Side-chain edits in a nanobody directed at a Streptomyces acyl carrier protein

The target is an acyl carrier protein from Streptomyces: MYEQFKEVLVVSFQVPEDRITPDASLEDLEFDSLELVELSLALQERFGADVSEEDLIELRRVGPIVEALTTRATKAA

The starting nanobody, numbered sequentially along its chain, is: QVQLVESGGGLVQAGDSLRLSCAASGLTSSILVMGWFRQAPGREREFVASINSRGLTMYGTDSVKGRFAISRDNAKNTMYLQMNSLKPEDTAVYYCAARAPSDGGRGKTYWGQGTQVTVSS

Modelled complex:
């Protein structure tokens, strides 16, 4: 799941791959409110995971977000 | 300069409809995603609806879903929010936002100045 989530950030949001680590926060990666909404849509579309923009704010970091995706995904990664 | 201009706000009664528009100008590239946010007095800004360039939509809360419909005209860089069955709790300043590509590859988000929507009971 981590590699698939990283792919979303790199491909869809042009986040430099070397800035993505389990400890990196979405704030560190410079996501704003509209980008968080767009990311939530991408996660639902790609993984069938119900991770809202509010959830992303609460989870903050790549590691916790990937754990939530692993639990909530309904589609093969 | 990039500008987003909201229009269509106003004072209406509960149960009425309004249609908001957001026109983007000064952009040199296509808009990736557009959205509406709102802020009521004494509350934090909240997400209402968004639409991407392919027409994929998202809505913020269950109370908005089914009453509000977002659409866009990519040729005009204009987004619309149809608001039906309005309730007093929909009273807020509505802001449009748009994300577009910028130099260096990462998109930027631009914000409008807001349009007031007031729903009386």

All structures and binding effects reported here come from prediction rather than measurement.

In comparison to the starting design, the binder carrying R106Y shows a predicted loss of affinity. Arg106, in CDR3, forms a salt bridge with target Glu35 and hydrogen bonds to the backbone of target Leu29 and Glu30. The tyrosine variant has no reliable pose, perhaps because a neutral ring cannot reproduce that combination of charge and hydrogen-bond donors. The starting design remains the running best.

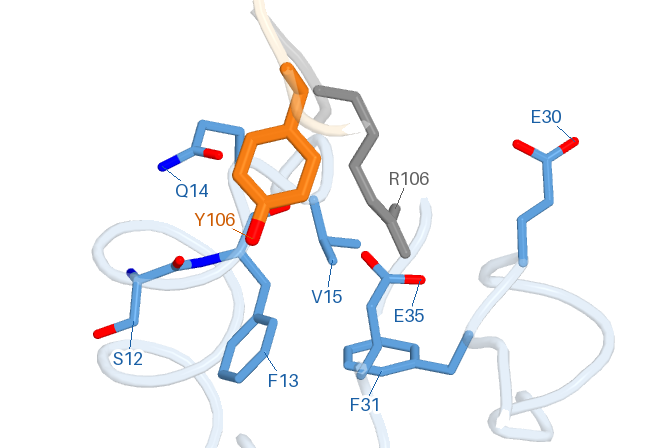
R106Y, overlaid on the earlier design's pose near target Phe13, Glu30 and Glu35, with the old side chain gray, the new one orange and target residues blue. Each close-up shows one of several predicted models, with close polar atoms joined by dashes; the description keeps to bonds found in a majority of the models.

With M58D in place, the target is predicted to be engaged better than by the running best. Met58, in CDR2, lies against target Ser40 and Leu41, whereas the shorter aspartate meets only Leu41. A small polar residue may fit this spot more easily, although the contacts do not explain the gain. M58D is carried forward.

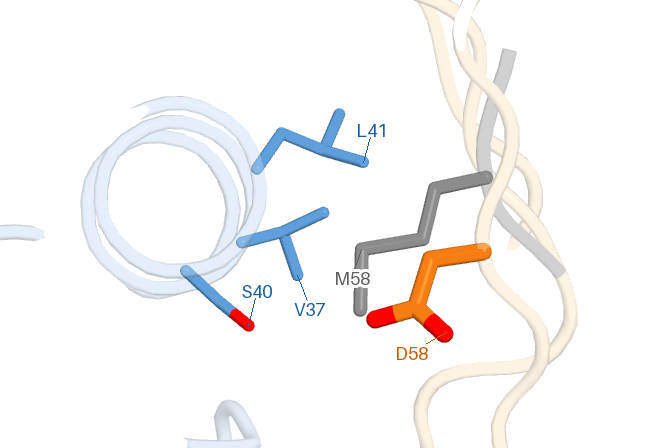
M58D beside target Val37, Ser40 and Leu41.

Our model suggests that V33I+S50L hinders recognition of the target. In CDR1, Ile33 keeps the valine's contacts with target Leu34 and Glu38, while in CDR2, Leu50 presses against target Val37 and Leu41, which the serine only grazes. Elsewhere, binder Arg99 loses its salt bridge to target Glu35, and Arg106 its hydrogen bond to the Glu30 backbone. The added bulk may shift the binder enough to trade polar contacts for hydrophobic ones. Both edits are discarded.

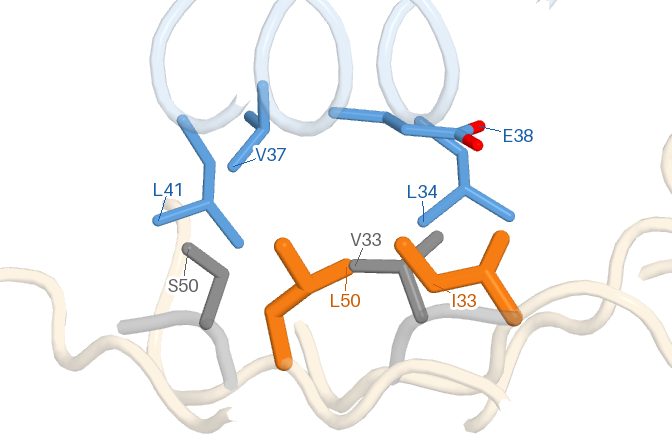
V33I+S50L with target Leu34, Val37, Glu38 and Leu41.

Relative to the running best, the candidate carrying D58F+T109H shows a large drop in predicted affinity. Before the edits, Asp58 rests on target Leu41, and Thr109, in CDR3, hydrogen bonds to target Asp32 and contacts Leu34. Afterwards the binder cannot be placed with confidence. Either ring could crowd the interface, and this candidate does not separate their effects.

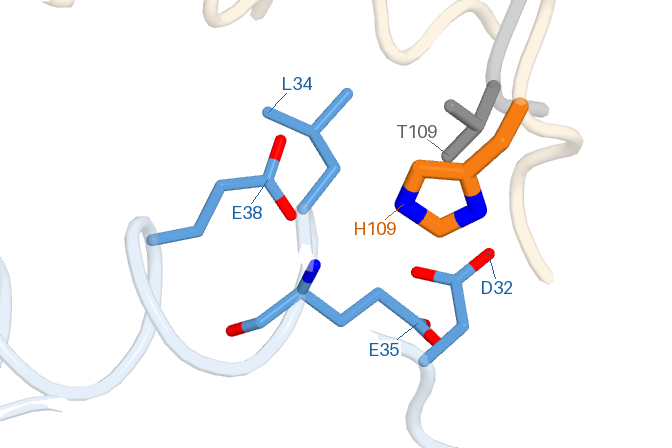
T109H near target Asp32, Leu34 and Glu35.

With M34L+R106I in place, modelled engagement is far worse than for the running best. Binder Met34, in CDR1, makes only marginal contact with target Leu34, whereas Arg106 holds Glu35 and the neighbouring target loop. No dependable pose emerges. Isoleucine can supply none of the arginine's polar bonds, which is a plausible cause, though M34L may contribute.

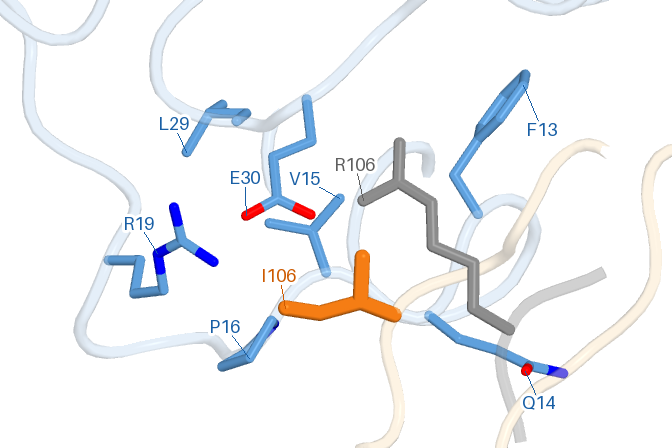
R106I near target Phe13, Leu29 and Glu30.

Our model suggests that D58F alone severely hinders recognition. The aspartate's contact with target Leu41 gives way to an uncertain pose, so this edit can produce a large loss without T109H. Phenylalanine might seem a natural partner for leucine, but the ranking of aspartate above both methionine and phenylalanine suggests that the site disfavors large nonpolar side chains.

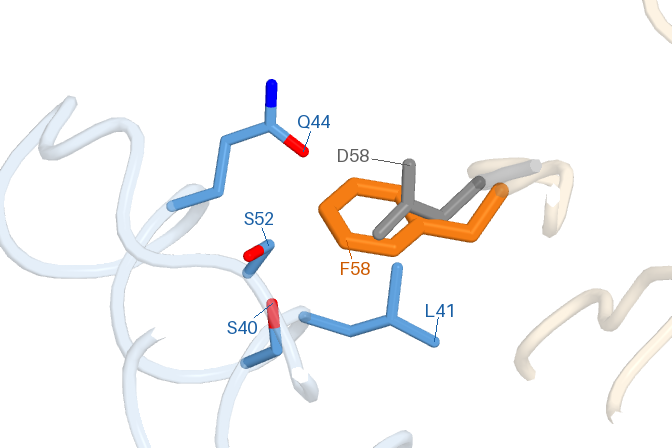
D58F beside target Ser40, Leu41 and Gln44.

Compared with the running best, the binder carrying G35I shows a steep loss of predicted affinity. Binder Gly35, at the end of CDR1, just brushes target Leu34, and the isoleucine variant finds no well-defined placement. The absence of a side chain probably leaves room for the target's leucine, room that a branched residue would occupy.

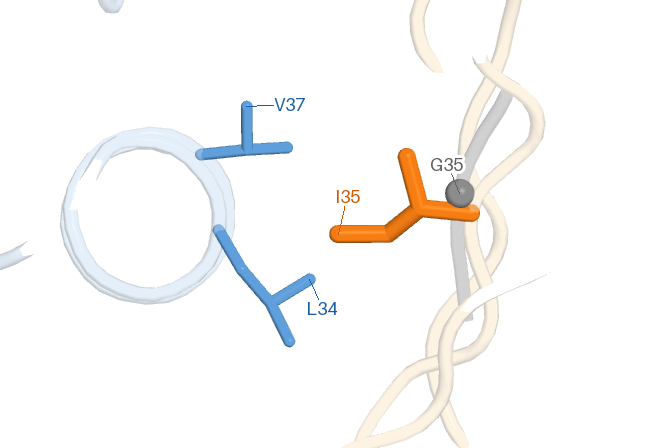
G35I beside target Leu34 and Val37.

With V33P in place, the target is expected to be engaged much less well than by the running best. Binder Val33 sits against target Leu34 and Glu38, and the proline variant yields no trustworthy pose. Although similar in size to valine, proline restricts the backbone and removes its amide hydrogen, which may distort this part of CDR1.

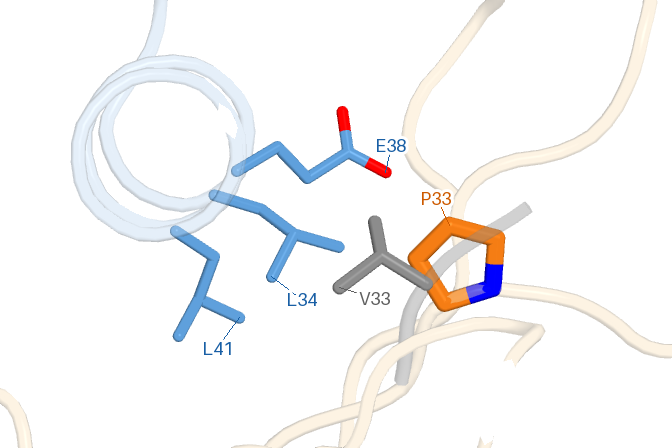
V33P near target Leu34, Glu38 and Leu41.

Our model suggests that R106T strongly impairs recognition, leaving the binder's position unresolved. Threonine can form hydrogen bonds, but it is uncharged and probably too short to span target Glu35 and the backbone of Leu29 and Glu30 as arginine does. The running best still carries only M58D.

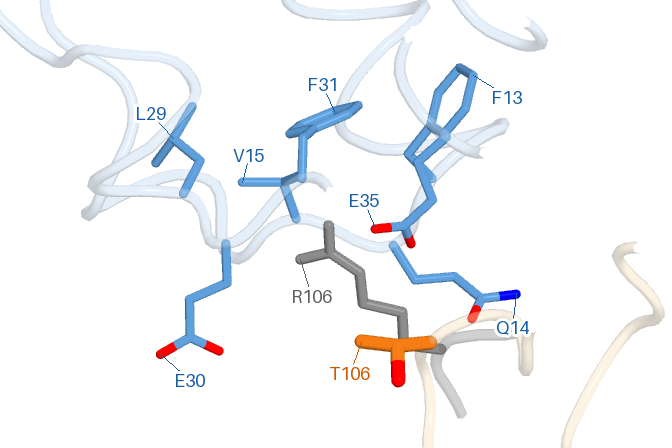
R106T near target Leu29, Glu30 and Glu35.

In comparison to the running best, the binder carrying R54N+T57S shows a gain in predicted affinity. In CDR2, the salt bridge from Arg54 to target Glu45 becomes a hydrogen bond from Asn54, while position 57 remains at the fringe of target Leu41. A short amide may satisfy the glutamate with less loss of flexibility than a long arginine, but neither edit is tested alone. Both join the running best.

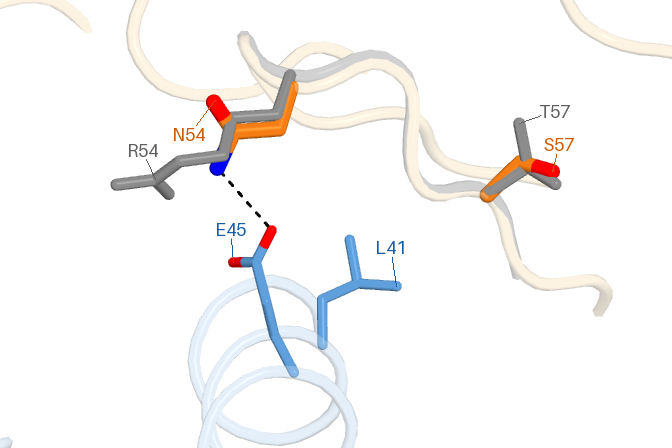
R54N+T57S with target Leu41 and Glu45.

With G107R in place, predicted engagement falls far below that of the running best. Gly107, in CDR3, only skims target Gln14 and Glu35. The new arginine forms a salt bridge with Glu35, lies against it and Phe13, and hydrogen bonds to the backbone of Phe13, Leu29 and Glu30. Binder Arg106, however, loses its bonds to Leu29, Glu30 and Glu35. The arginines appear to compete for one site, and replacing glycine may also strain the loop.

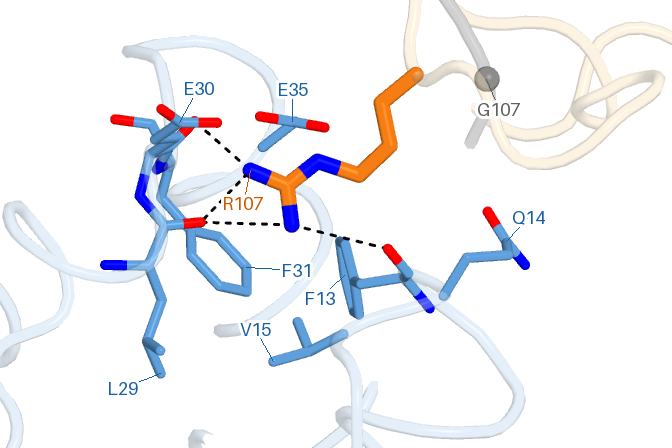
G107R among target Phe13, Leu29, Glu30 and Glu35.

Our model suggests that G35R+N52A greatly hinders recognition, with no credible pose for the complex. Binder Gly35 lies at the edge of target Leu34, and Asn52, in CDR2, hydrogen bonds to target Glu45. Alanine cannot make that bond, and arginine adds bulk where isoleucine is already poorly tolerated. Either could account for the loss.

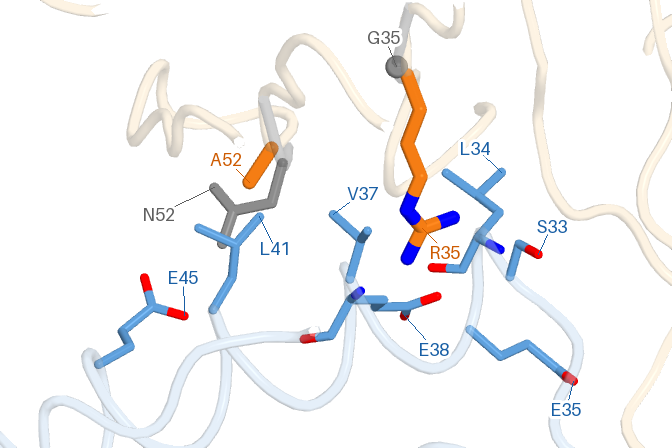
G35R+N52A, overlaid on the earlier design's pose near target Leu34, Glu38 and Glu45.

Against the running best, the candidate carrying V33M+R106V shows a large predicted loss of affinity. It replaces both the valine that meets target Leu34 and Glu38 and the arginine that bridges to Glu35, and its placement is uncertain. A nonpolar residue at 106 may suffice to explain this, so little can be inferred about methionine at 33.

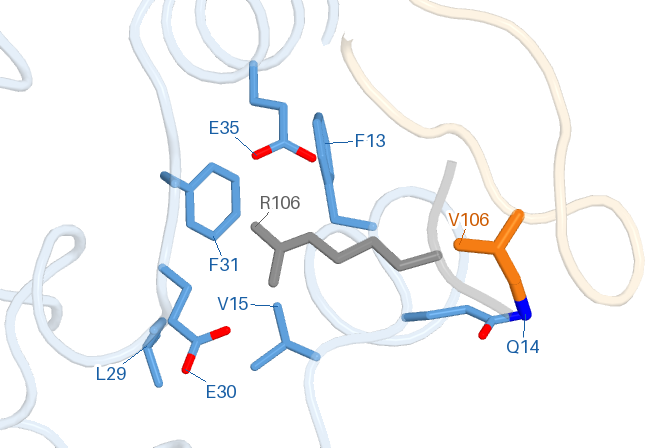
R106V near target Phe13, Glu30 and Glu35.

With M34Y+R106N in place, the target is predicted to be engaged about as well as by the running best. Binder Tyr34, like the methionine, has little contact with target Leu34. Asn106 gives up the arginine's bonds and rests on target Gln14. Meanwhile the backbone of binder Gly107 gains a hydrogen bond to Gln14, Arg99 settles against target Glu38, and Thr109 against Asp32. These adjustments in CDR3 may offset the loss, so Arg106 is apparently replaceable in some contexts. The pair is not retained.

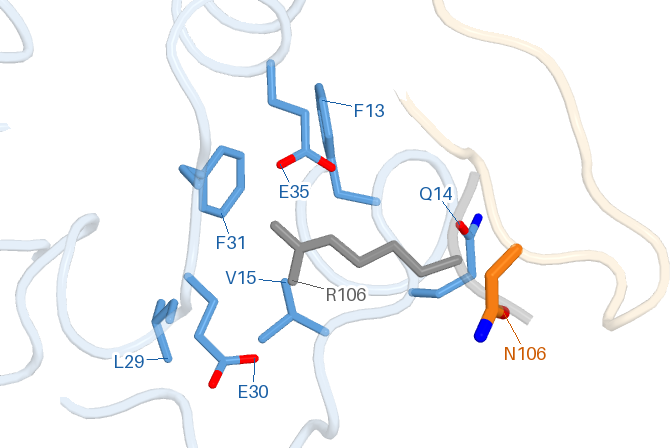
R106N near target Phe13, Gln14 and Glu35.

Our model suggests that S50W+A97G sharply weakens recognition. Binder Ser50 lies just within reach of target Val37 and Leu41, as Ala97, in CDR3, does of Leu34, and the edited binder has no clear pose. Tryptophan may overfill the space at 50, consistent with the decline of the candidate bearing leucine there, while glycine could loosen the base of CDR3. Neither effect is isolated.

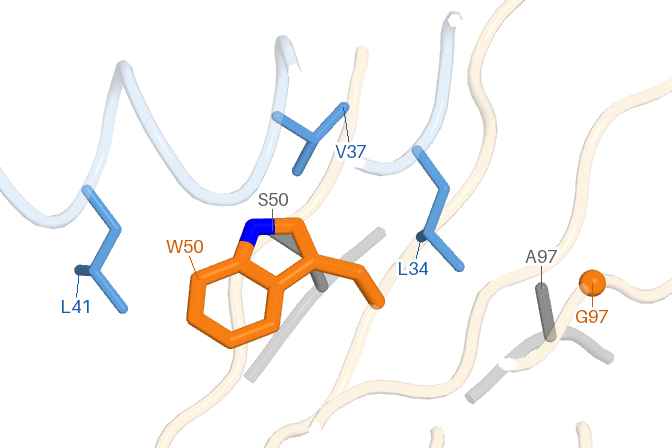
S50W+A97G with target Leu34, Val37 and Leu41.

In comparison to the running best, the binder carrying G105R+T109S shows higher predicted affinity. Arg105, in CDR3, remains as peripheral to target Gln14 as the glycine. Ser109 keeps the hydrogen bond to target Asp32 but gives up the threonine's contact with Leu34, against which binder Ala97 now fits. Removing a methyl group may let that leucine seat differently, and extra positive charge may suit the acidic target, but the credit cannot be divided. Both edits are carried forward.

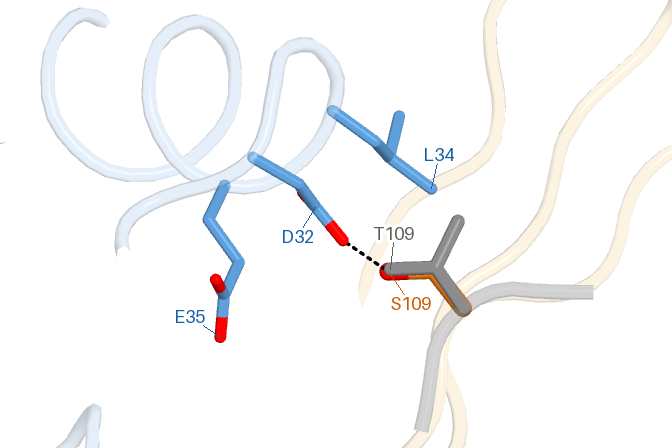
T109S beside target Asp32, Leu34 and Glu35.

With N54Y in place, computed engagement is far poorer than for the running best. The asparagine's hydrogen bond to target Glu45 is replaced by simple packing of the tyrosine, and binder Asn52 also loses its bond to that glutamate. The ring seems to cover the carboxylate while depriving it of polar partners, whereas both arginine and asparagine provide one.

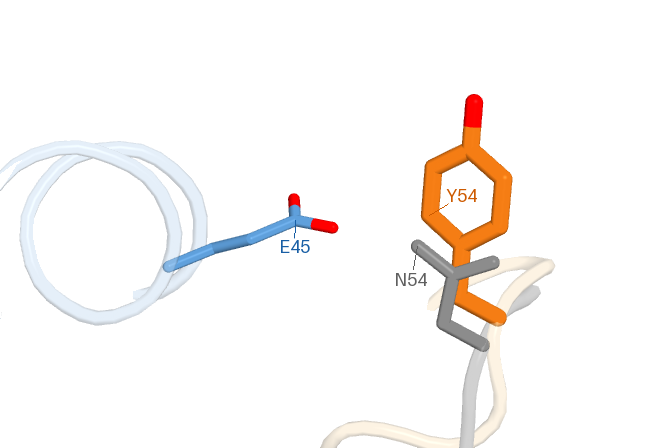
N54Y beside target Glu45.

Our model suggests that R106L greatly impairs recognition. In the running best, Arg106 now leans on target Phe13 as well as bonding to Glu35 and the backbone of Leu29 and Glu30. Leucine could in principle meet the phenylalanine, yet the variant has no reliable pose, suggesting that hydrophobic contact alone is insufficient here.

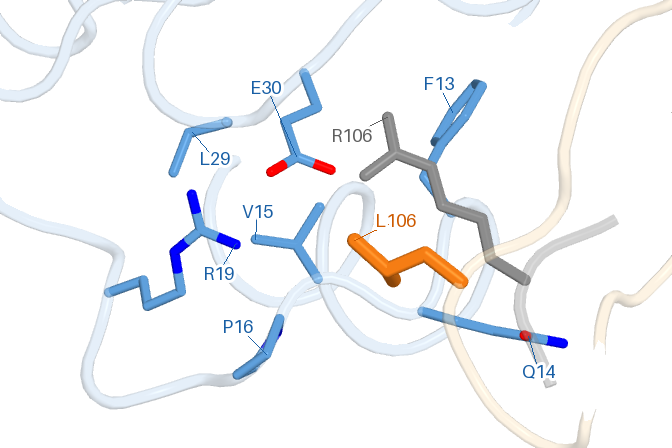
R106L near target Phe13, Leu29 and Glu30.

Relative to the running best, the binder carrying R106V alone shows a large loss of predicted affinity and cannot be confidently positioned. Valine lacks the reach, charge and donors with which arginine engages target Phe13, Leu29, Glu30 and Glu35. In this background, the loss arises without any edit at binder position 33.

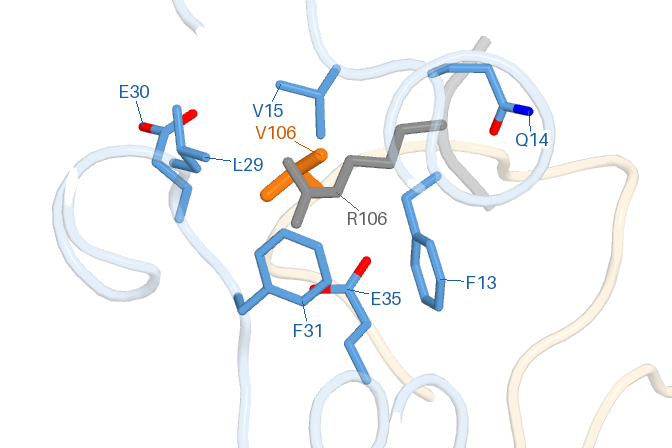
R106V, overlaid on the earlier design's pose near target Leu29, Glu30 and Glu35.

The best design overall carries R54N+T57S+M58D+G105R+T109S. It is predicted to bind far better than the starting nanobody, through a confidently modelled interface.

Its sequence is: QVQLVESGGGLVQAGDSLRLSCAASGLTSSILVMGWFRQAPGREREFVASINSNGLSDYGTDSVKGRFAISRDNAKNTMYLQMNSLKPEDTAVYYCAARAPSDGRRGKSYWGQGTQVTVSS

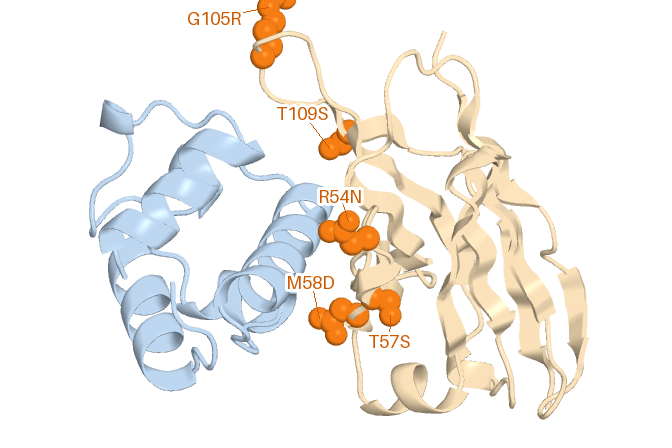
The whole final complex, with the target pale blue, the binder pale orange and side chains that differ from the start as orange spheres.

The predictions favor a binder that covers the target's helical hydrophobic patch of Leu34, Val37 and Leu41 without crowding it. Binder Val33, Ala97, Leu56 and the framework residues Phe37 and Phe47 provide that cover. Small residues are favored alongside them: glycine at 35, serine at 50 and aspartate at 58.

Around this patch, the predictions favor polar partners matched to the target's acidic residues. Binder Arg99 forms salt bridges with Glu35 and Glu38, hydrogen bonds to the Ser12 backbone and contacts Phe13 and Leu34. Arg106 links Glu35 to the backbone of Leu29 and Glu30, and only asparagine, accompanied by M34Y, replaces it without a predicted cost. Neutral donors serve elsewhere, with Asn52 and Asn54 meeting target Glu45 and Ser109 meeting Asp32.

The predictions disfavor bulk at binder positions 35 and 58, and probably 50, as well as proline at 33, tyrosine at 54, and nonpolar residues, threonine or tyrosine at 106. Added positive charge is not uniformly favored despite the target's acidity: arginine is accommodated at the peripheral position 105, but at 107 it displaces a neighbour that already serves the same site.